# Shaping a minibinder against the thioesterase YigI

The binder covers a surface of YigI, a bacterial medium/long-chain acyl-CoA thioesterase, that spans a helix, an exposed strand edge and the neighbouring sheet. All structures and outcomes here are computed rather than measured, with each effect drawn from a comparison of predicted interfaces.

Target sequence: MSAPETAPKFDFNEQVADSFLANRRKSGGLHDFLGFTTVAVGPGTMQGRFEVRDEFLTPFGNMHGGVLSAFCDHLLGTVCYPVMKEGQWAATTEFKINLTRPVTKGEVDGYATIVTMGRTQAVVRIDVHNGGRLCAMAQGTVTIMDPR

Starting 66-residue binder: EAIVPNFDPDAPEQAVTWRDPLGEERPAVLKKGPETEYGRRYIVTLPPRDPSEPPQEWYILRIRPQ

In silico complex, binder last:
């Protein structure tokens, strides 16, 4: 058997990565309202973060799983941009999330990794942590489209 | 996350600790990158967990104060 293939190689657009790190891509909208920021970017990888706010909690004191779903959708919709061709855009096609621990406070970090990337789609895995523990995991498909 | 006690923004590179969200700490190198329109880019290089793979790089614009 031959040696395993090396990890996927990407055409990494450093300026796009920097713009996400500066949090200058778009203001307003749901991601801004929920406080999602970009903390680190690498070729095919992205770390996002937000802080739990009281408004995110259900009446029982746990963060609504919908906030984690929005966070994962945000990461799915953004992780490909530093490695796509200029002018292309990406949209989440589908994803599944497993909510593995309740979240009540503190920082939430999401780690998105492109598992495979073809011309028109990518598969992305996301692990989400809070308080040093996994609190959600997701896998999804992103459709990559040329400009109209 | 890079932990950089006594961060020197001008050093061409410096040894740092990368802490993942689970609290595991790994040695890493923080390199001073180019000036961008959003500020100075820094690049953290982590040795791979599997030695057959290339080092992992992360771009960062903000270093949290200690």
């Amino acid at each position: 058997m031959s040696a395993p293939e090396t990890a996927p190689k990407f055409d990494f657009n450093e300026q796009v990565a920097d713009s996400f790190l500066a949090n200058r891509r778009k203001s307003g909208g749901l991601h801004d309202f929920l406080g999602f920021t970009t903390v680190a970017v690498g070729p095919g990888t992205m770390q996002g973060r937000f802080e739990v706010r009281d408004e995110f909690l259900t009446p029982f004191g746990n963060m609504h799983g919908g906030v984690l779903s929005a966070f994962c959708d945000h990461l799915l919709g953004t992780v490909c941009y530093p490695v796509m061709k200029e002018g292309q855009w990406a949209a989440t096609t589908e994803f599944k999330i497993n909510l593995t621990r309740p979240v009540t406070k503190g920082e939430v970090d999401g780690y998105a990794t492109i598992v495979t990337m073809g011309r028109t789609q990518a598969v992305v895995r996301i692990d989400v942590h809070n308080g040093g523990r996994l609190c959600a995991m997701a896998q999804g498909t992103v459709t990559i489209m040329d400009p109209r | 996350e890079a932990i950089v006690p006594n961060f020197d923004p001008d050093a061409p590179e410096q040894a740092v600790t990368w802490r993942d969200p689970l609290g595991e700490e790994r040695p890493a190198v923080l390199k001073k990158g180019p000036e961008t329109e959003y500020g100075r880019r820094y690049i953290v290089t982590l040795p791979p967990r599997d030695p057959s793979e290339p080092p992992q790089e992360w771009y960062i614009l903000r270093i949290r104060p200690q």

Each design edits the best binder so far, called the reference.

## The helix and the sheet beside it

The binder carrying Y38L is predicted to underperform the starting reference. Binder Tyr38 reaches from a loop to target Asp18, Ser19, Ala22 and Arg24. With leucine, the binder has no reliable placement, suggesting that the broad ring helps seat it.

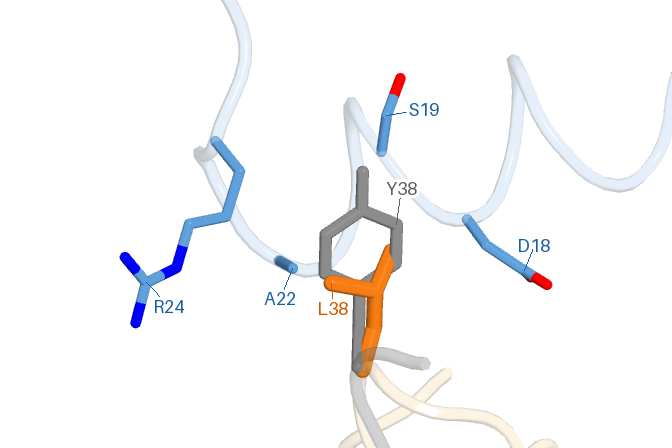
Y38L beside target Asp18, Ser19, Ala22 and Arg24, with the old side chain gray, the new orange and target residues blue. Dashes in these pictures mark polar contacts in a single prediction; the text counts only contacts that most of the models share.

With L22V+R41K, predicted binding is severely compromised. Binder Leu22 only grazes target His129, whereas binder Arg41 forms salt bridges with target Glu14 and Asp18. Lysine keeps the charge but lacks arginine's forked tip, a possible cause, though the variant's position is uncertain and neither edit is isolated.

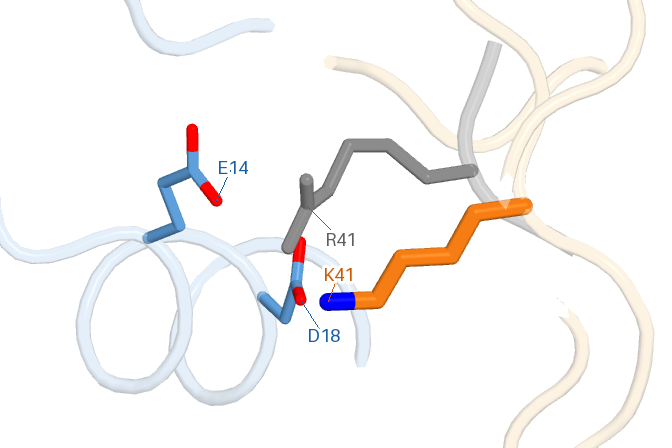
R41K laid onto the reference pose, near target Glu14 and Asp18.

In the L22K+R64H variant, the modelled bond with the target is far weaker than in the reference. Binder Arg64 pairs with target Glu107, despite the like charge of target Arg49 nearby. Mostly neutral histidine would probably forfeit that bridge, while lysine adds charge near target His129. No dependable pose emerges to check either idea.

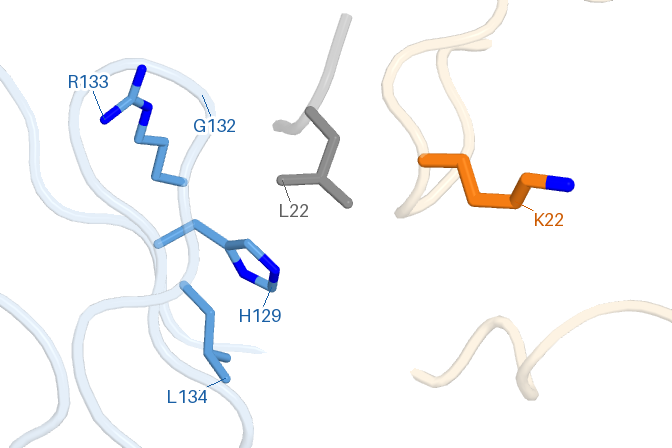
L22K laid onto the reference pose, near target His129 and Arg133.

## The strand edge and adjoining helix

Judged against the reference, Y59E+I60R confers greatly diminished predicted binding. Binder Tyr59 joins backbones with target Val41 through a hydrogen bond, rests against target Phe12 and hydrogen-bonds to target Glu14. The variant cannot be placed reliably. Glutamate may repel Glu14, and arginine may suit target Leu21, Val39 and Ala40 poorly, since binder Ile60 skims a nonpolar patch there.

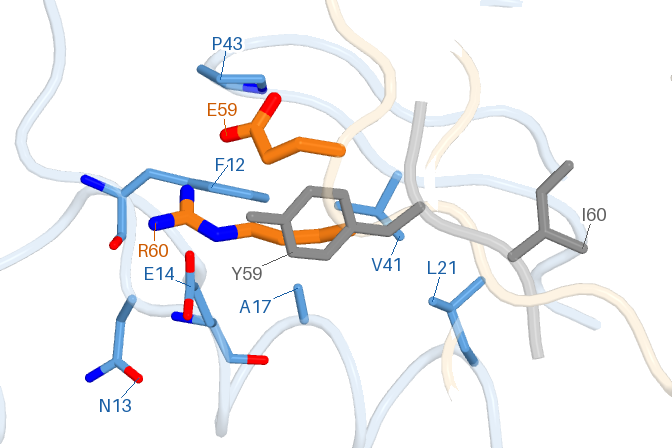
Y59E+I60R laid onto the reference pose, near target Phe12, Glu14, Leu21 and Val41.

If I60F+L61M goes ahead, the reference is expected to be outperformed. Binder Phe60 settles against target Ala40, which isoleucine only brushes. Binder residue 61 trades target Ala22 for Asp18 while keeping Leu21, perhaps because flexible methionine follows the helix more closely. Either edit could be responsible, and both are carried forward.

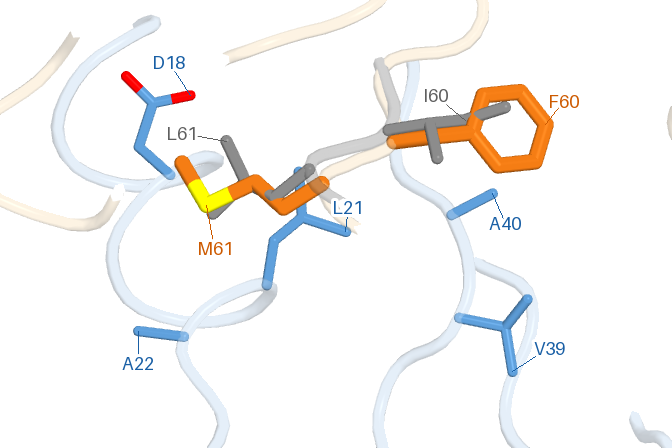
I60F+L61M beside target Asp18, Leu21, Ala22 and Ala40.

Y38L+R41K weakens predicted binding. Binder Leu38 keeps target Asp18 and Ala22 and makes a backbone hydrogen bond to Arg24, but loses Ser19. Binder Lys41 retains both salt bridges, yet it and binder Tyr59 stop nestling against target Glu14, and Tyr59 loses its hydrogen bond there. Preserving charge is apparently not enough.

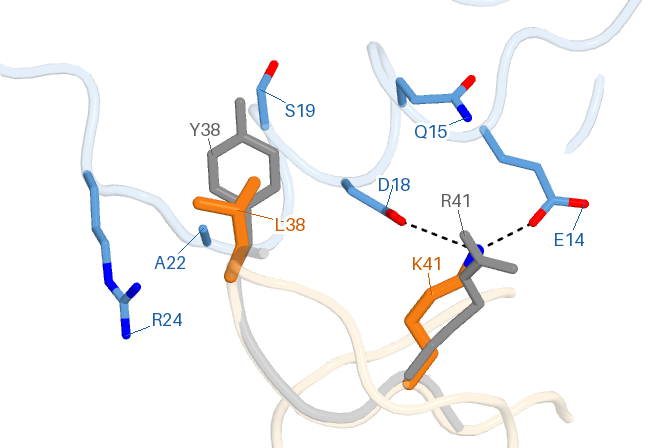
Y38L+R41K beside target Glu14, Asp18, Ala22 and Arg24.

## The binder's N-terminus

The binder carrying E1A outperforms the reference in predicted binding and replaces it. Binder Glu1 merely skims target Tyr111, whereas Ala1 makes backbone hydrogen bonds to target Arg49 and Glu107. Removing a negative charge may let the terminus approach Glu107. Binder Ile3, Leu22 and Ile63 gain contact with target Val39, His129 and Ala22 respectively, while binder Phe60 eases off target Ala40 and binder Arg64 leaves Arg49 and Glu107.

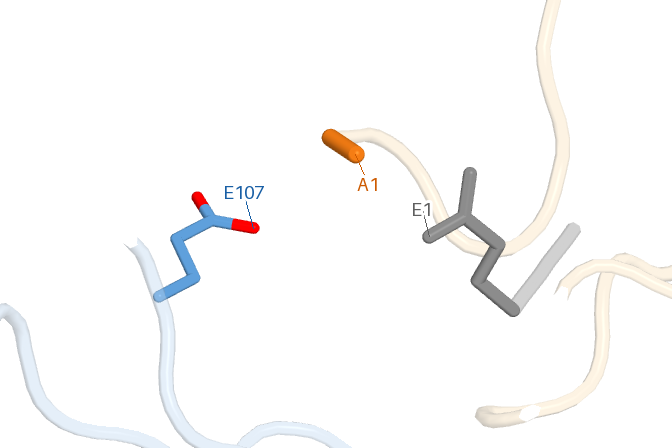
E1A near target Glu107, with the old binder laid onto the new pose.

## Along the helix

With R19Y+R41K, binding is expected to be badly compromised. Binder Arg19 has no steady target partner in this reference, so suspicion falls on disturbing the salt bridges of binder Arg41. The variant has no trustworthy pose, however, and R19Y may contribute.

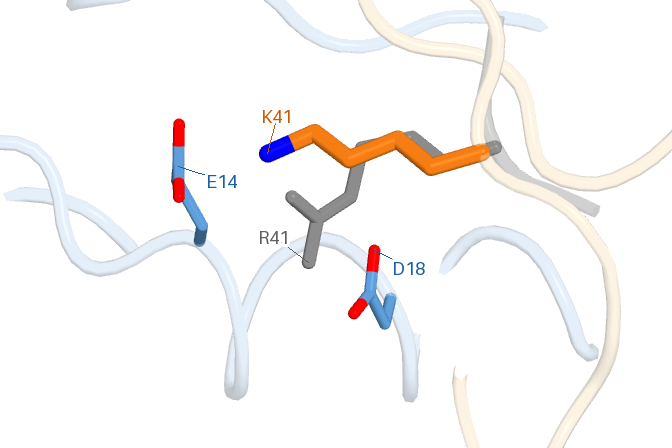
R41K overlaid on the reference pose, beside target Glu14 and Asp18.

In the R41H+I63A variant, computed binding is far weaker than in the reference, and the placement is uncertain. Histidine is probably too short and too weakly charged to bridge target Glu14 and Asp18, while alanine removes most of the side chain that covers target Ala22.

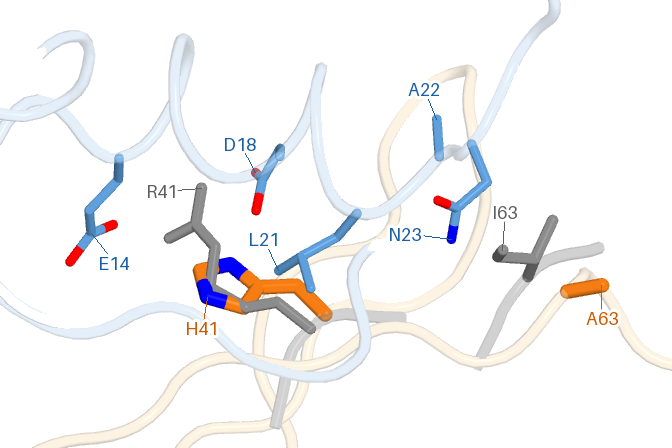
R41H+I63A beside target Glu14, Asp18 and Ala22.

Against the reference, M61L confers sharply diminished predicted binding. Binder Met61 lies against target Asp18 and Leu21, and restoring leucine leaves no convincing pose. This lone reversal shows that methionine matters in the current binder, plausibly because its unbranched chain fits where leucine's fork does not.

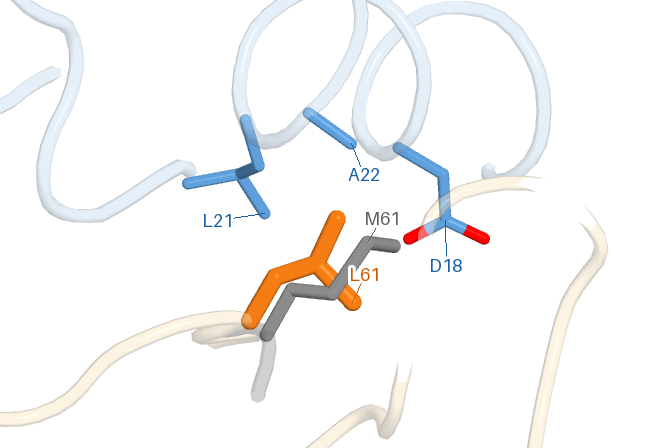
M61L beside target Asp18, Leu21 and Ala22.

If W18L+Y38I goes ahead, the reference is predicted to remain much the better binder. Binder Trp18 only brushes target Ala40 and Tyr111, while binder Tyr38 covers the helix end. The variant's pose is unresolved. Losing that cover may be costly, though tryptophan could also support the binder's own fold.

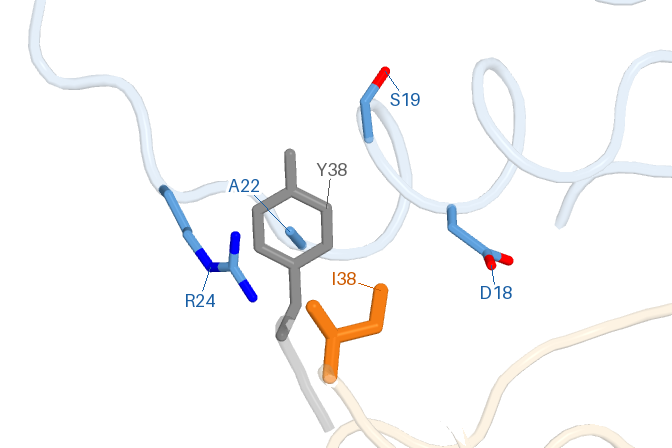
Y38I beside target Asp18, Ser19, Ala22 and Arg24.

Y38V greatly weakens modelled binding. Binder Val38 still meets target Asp18 and Ala22 but falls short of Ser19 and Arg24. Farther away, binder Ala1 and Ile3 lose their hold on the sheet, although binder Phe60 and Arg64 recover earlier contacts. A small side chain here seems to shift the whole binder.

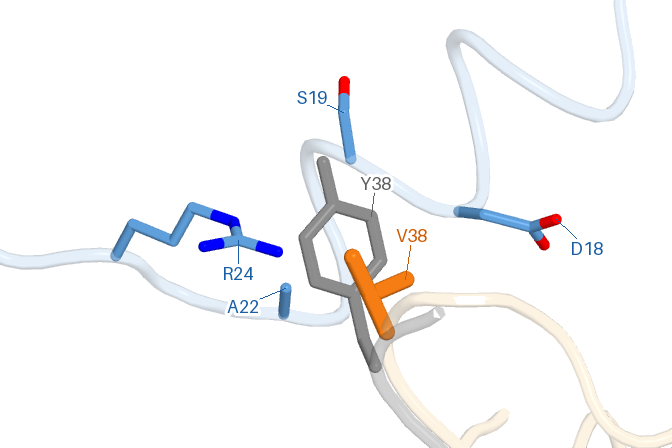
Y38V beside target Asp18, Ser19, Ala22 and Arg24.

## The rim of the interface

The binder carrying I3V+I63V is predicted to outperform the reference, and both edits are kept. Binder residue 3 loosens against target Val39, lightly touching Gln47 and Arg49 too, while binder Val63 still covers target Ala22. These contacts do not explain the gain.

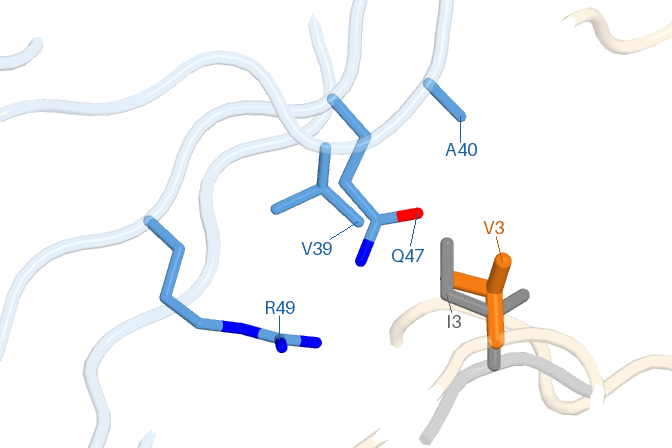
I3V beside target Val39, Gln47 and Arg49.

With I43R, predicted binding is essentially untouched, so the reference stays. Neither side chain steadily contacts the target, which may explain the tolerance. Elsewhere, binder Met61 gains target Ala22 and binder Arg64 a backbone hydrogen bond to target Arg24, while binder Tyr59 sits less snugly against target Glu14.

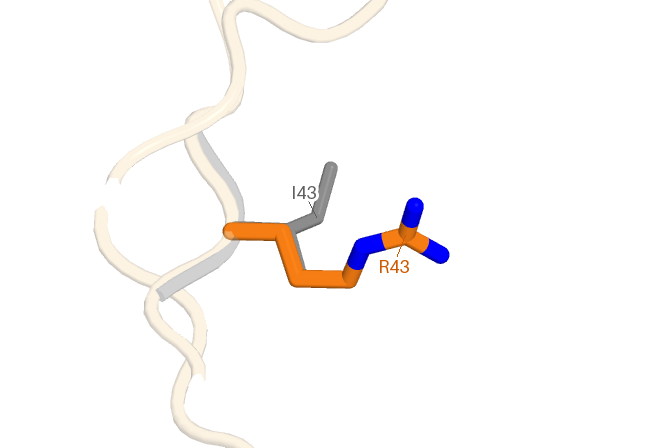
I43R, with no target residue close enough to draw.

In the K32E+V63R variant, the computed bond with the target is weaker than in the reference. Binder residue 32 has no steady target contact either way, and binder Arg63 still meets target Ala22. Binder Leu22 loses target His129, though other nonpolar contacts form. A charge may suit Ala22 poorly, but the contacts give no clear cause.

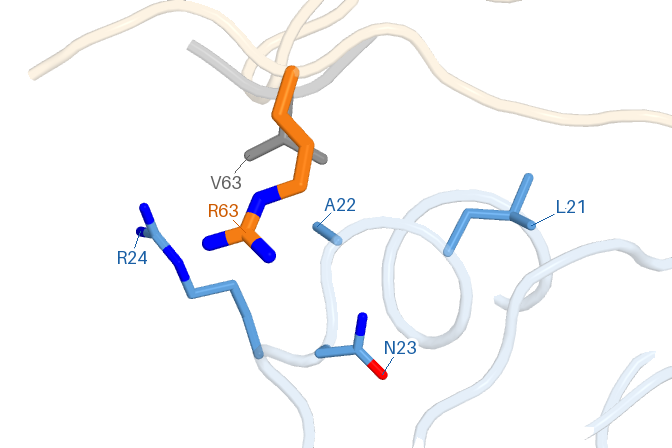
V63R beside target Leu21, Ala22 and Arg24.

Judged against the reference, P21V+L22E confers improved predicted binding, and both edits are retained. The edited loop gives up its close fit against target Tyr111 and His129: binder Val21 just grazes target Thr45 and Thr113, and binder Glu22 has no steady partner. Meanwhile binder Val3, Trp18 and Arg19 settle onto target Val39, Ala40 and Tyr111 respectively, although binder Tyr38 and Trp58 shed some contacts. Releasing the loop may let the adjoining strand sit better.

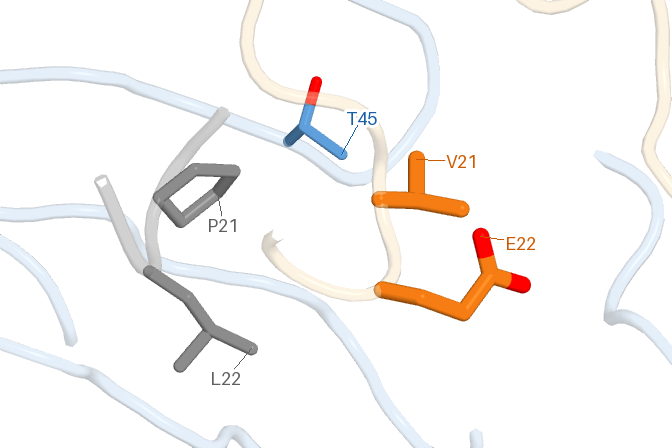
P21V+L22E near target Thr45, with the old binder laid onto the new pose.

## Between helix and sheet

If Y38M+F60L goes ahead, the reference is expected to stay far ahead. Binder Met38 gains target Arg24 but loses Asp18, while residue 60 remains a glancing contact. Binder Ala1 swaps its bonds to target Arg49 and Glu107 for Gln47, and binder Val3 leaves target Val39. The resemblance to Y38V suggests, without proving, that losing tyrosine is responsible.

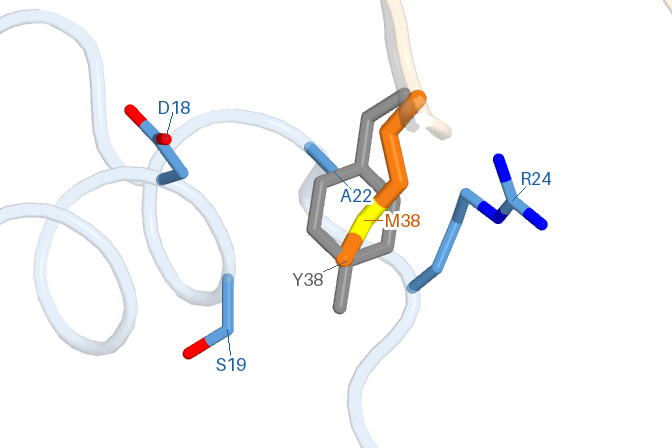
Y38M beside target Asp18, Ser19, Ala22 and Arg24.

V3A+R41Q severely weakens predicted binding. Neutral binder Gln41 offers only a hydrogen bond to target Asp18 in place of the salt bridges, and binder Ala3 scarcely reaches target Val39. Binder Arg19, Trp58 and Arg64 also lose polar links to target Asp127, Thr45 and Arg24 respectively. Lost charge and lost bulk may both contribute.

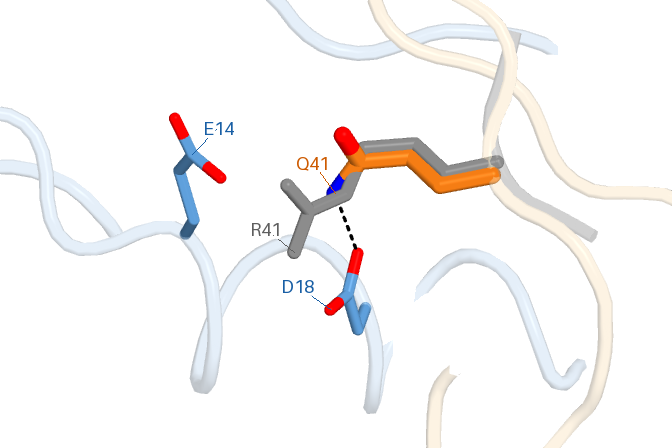
R41Q beside target Glu14 and Asp18.

## The whole interface

The best design carries E1A+I3V+P21V+L22E+I60F+L61M+I63V. It is predicted to bind far better than the start, through a confidently modelled interface.

Final sequence: AAVVPNFDPDAPEQAVTWRDVEGEERPAVLKKGPETEYGRRYIVTLPPRDPSEPPQEWYFMRVRPQ

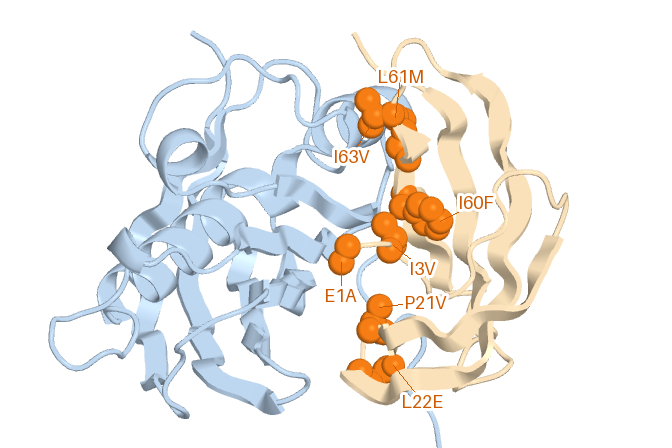
The final complex, with the target pale blue, the binder pale orange and side chains that differ from the start as orange spheres.

Along the target helix, the predictions favor binder Tyr38 for broad aromatic cover, Arg41 opposite target Glu14 and Asp18, flexible Met61 against target Asp18 and Leu21, and compact nonpolar Val63 over target Ala22. Single edits support Tyr38 and Met61, while the case for the other two rests on combined edits.

At the strand edge, they favor keeping binder Tyr59 paired with target Val41, with binder Trp58 alongside, though the tryptophan is never varied. On the sheet, they favor small, uncharged binder Ala1, whose backbone meets target Arg49 and Glu107, and a modest hydrophobic residue at binder position 3.

The changes to avoid, by these predictions, are nonaromatic replacements for binder Tyr38, substitutes for Arg41 (even lysine), leucine at position 61, and charged residues introduced together at positions 59 and 60.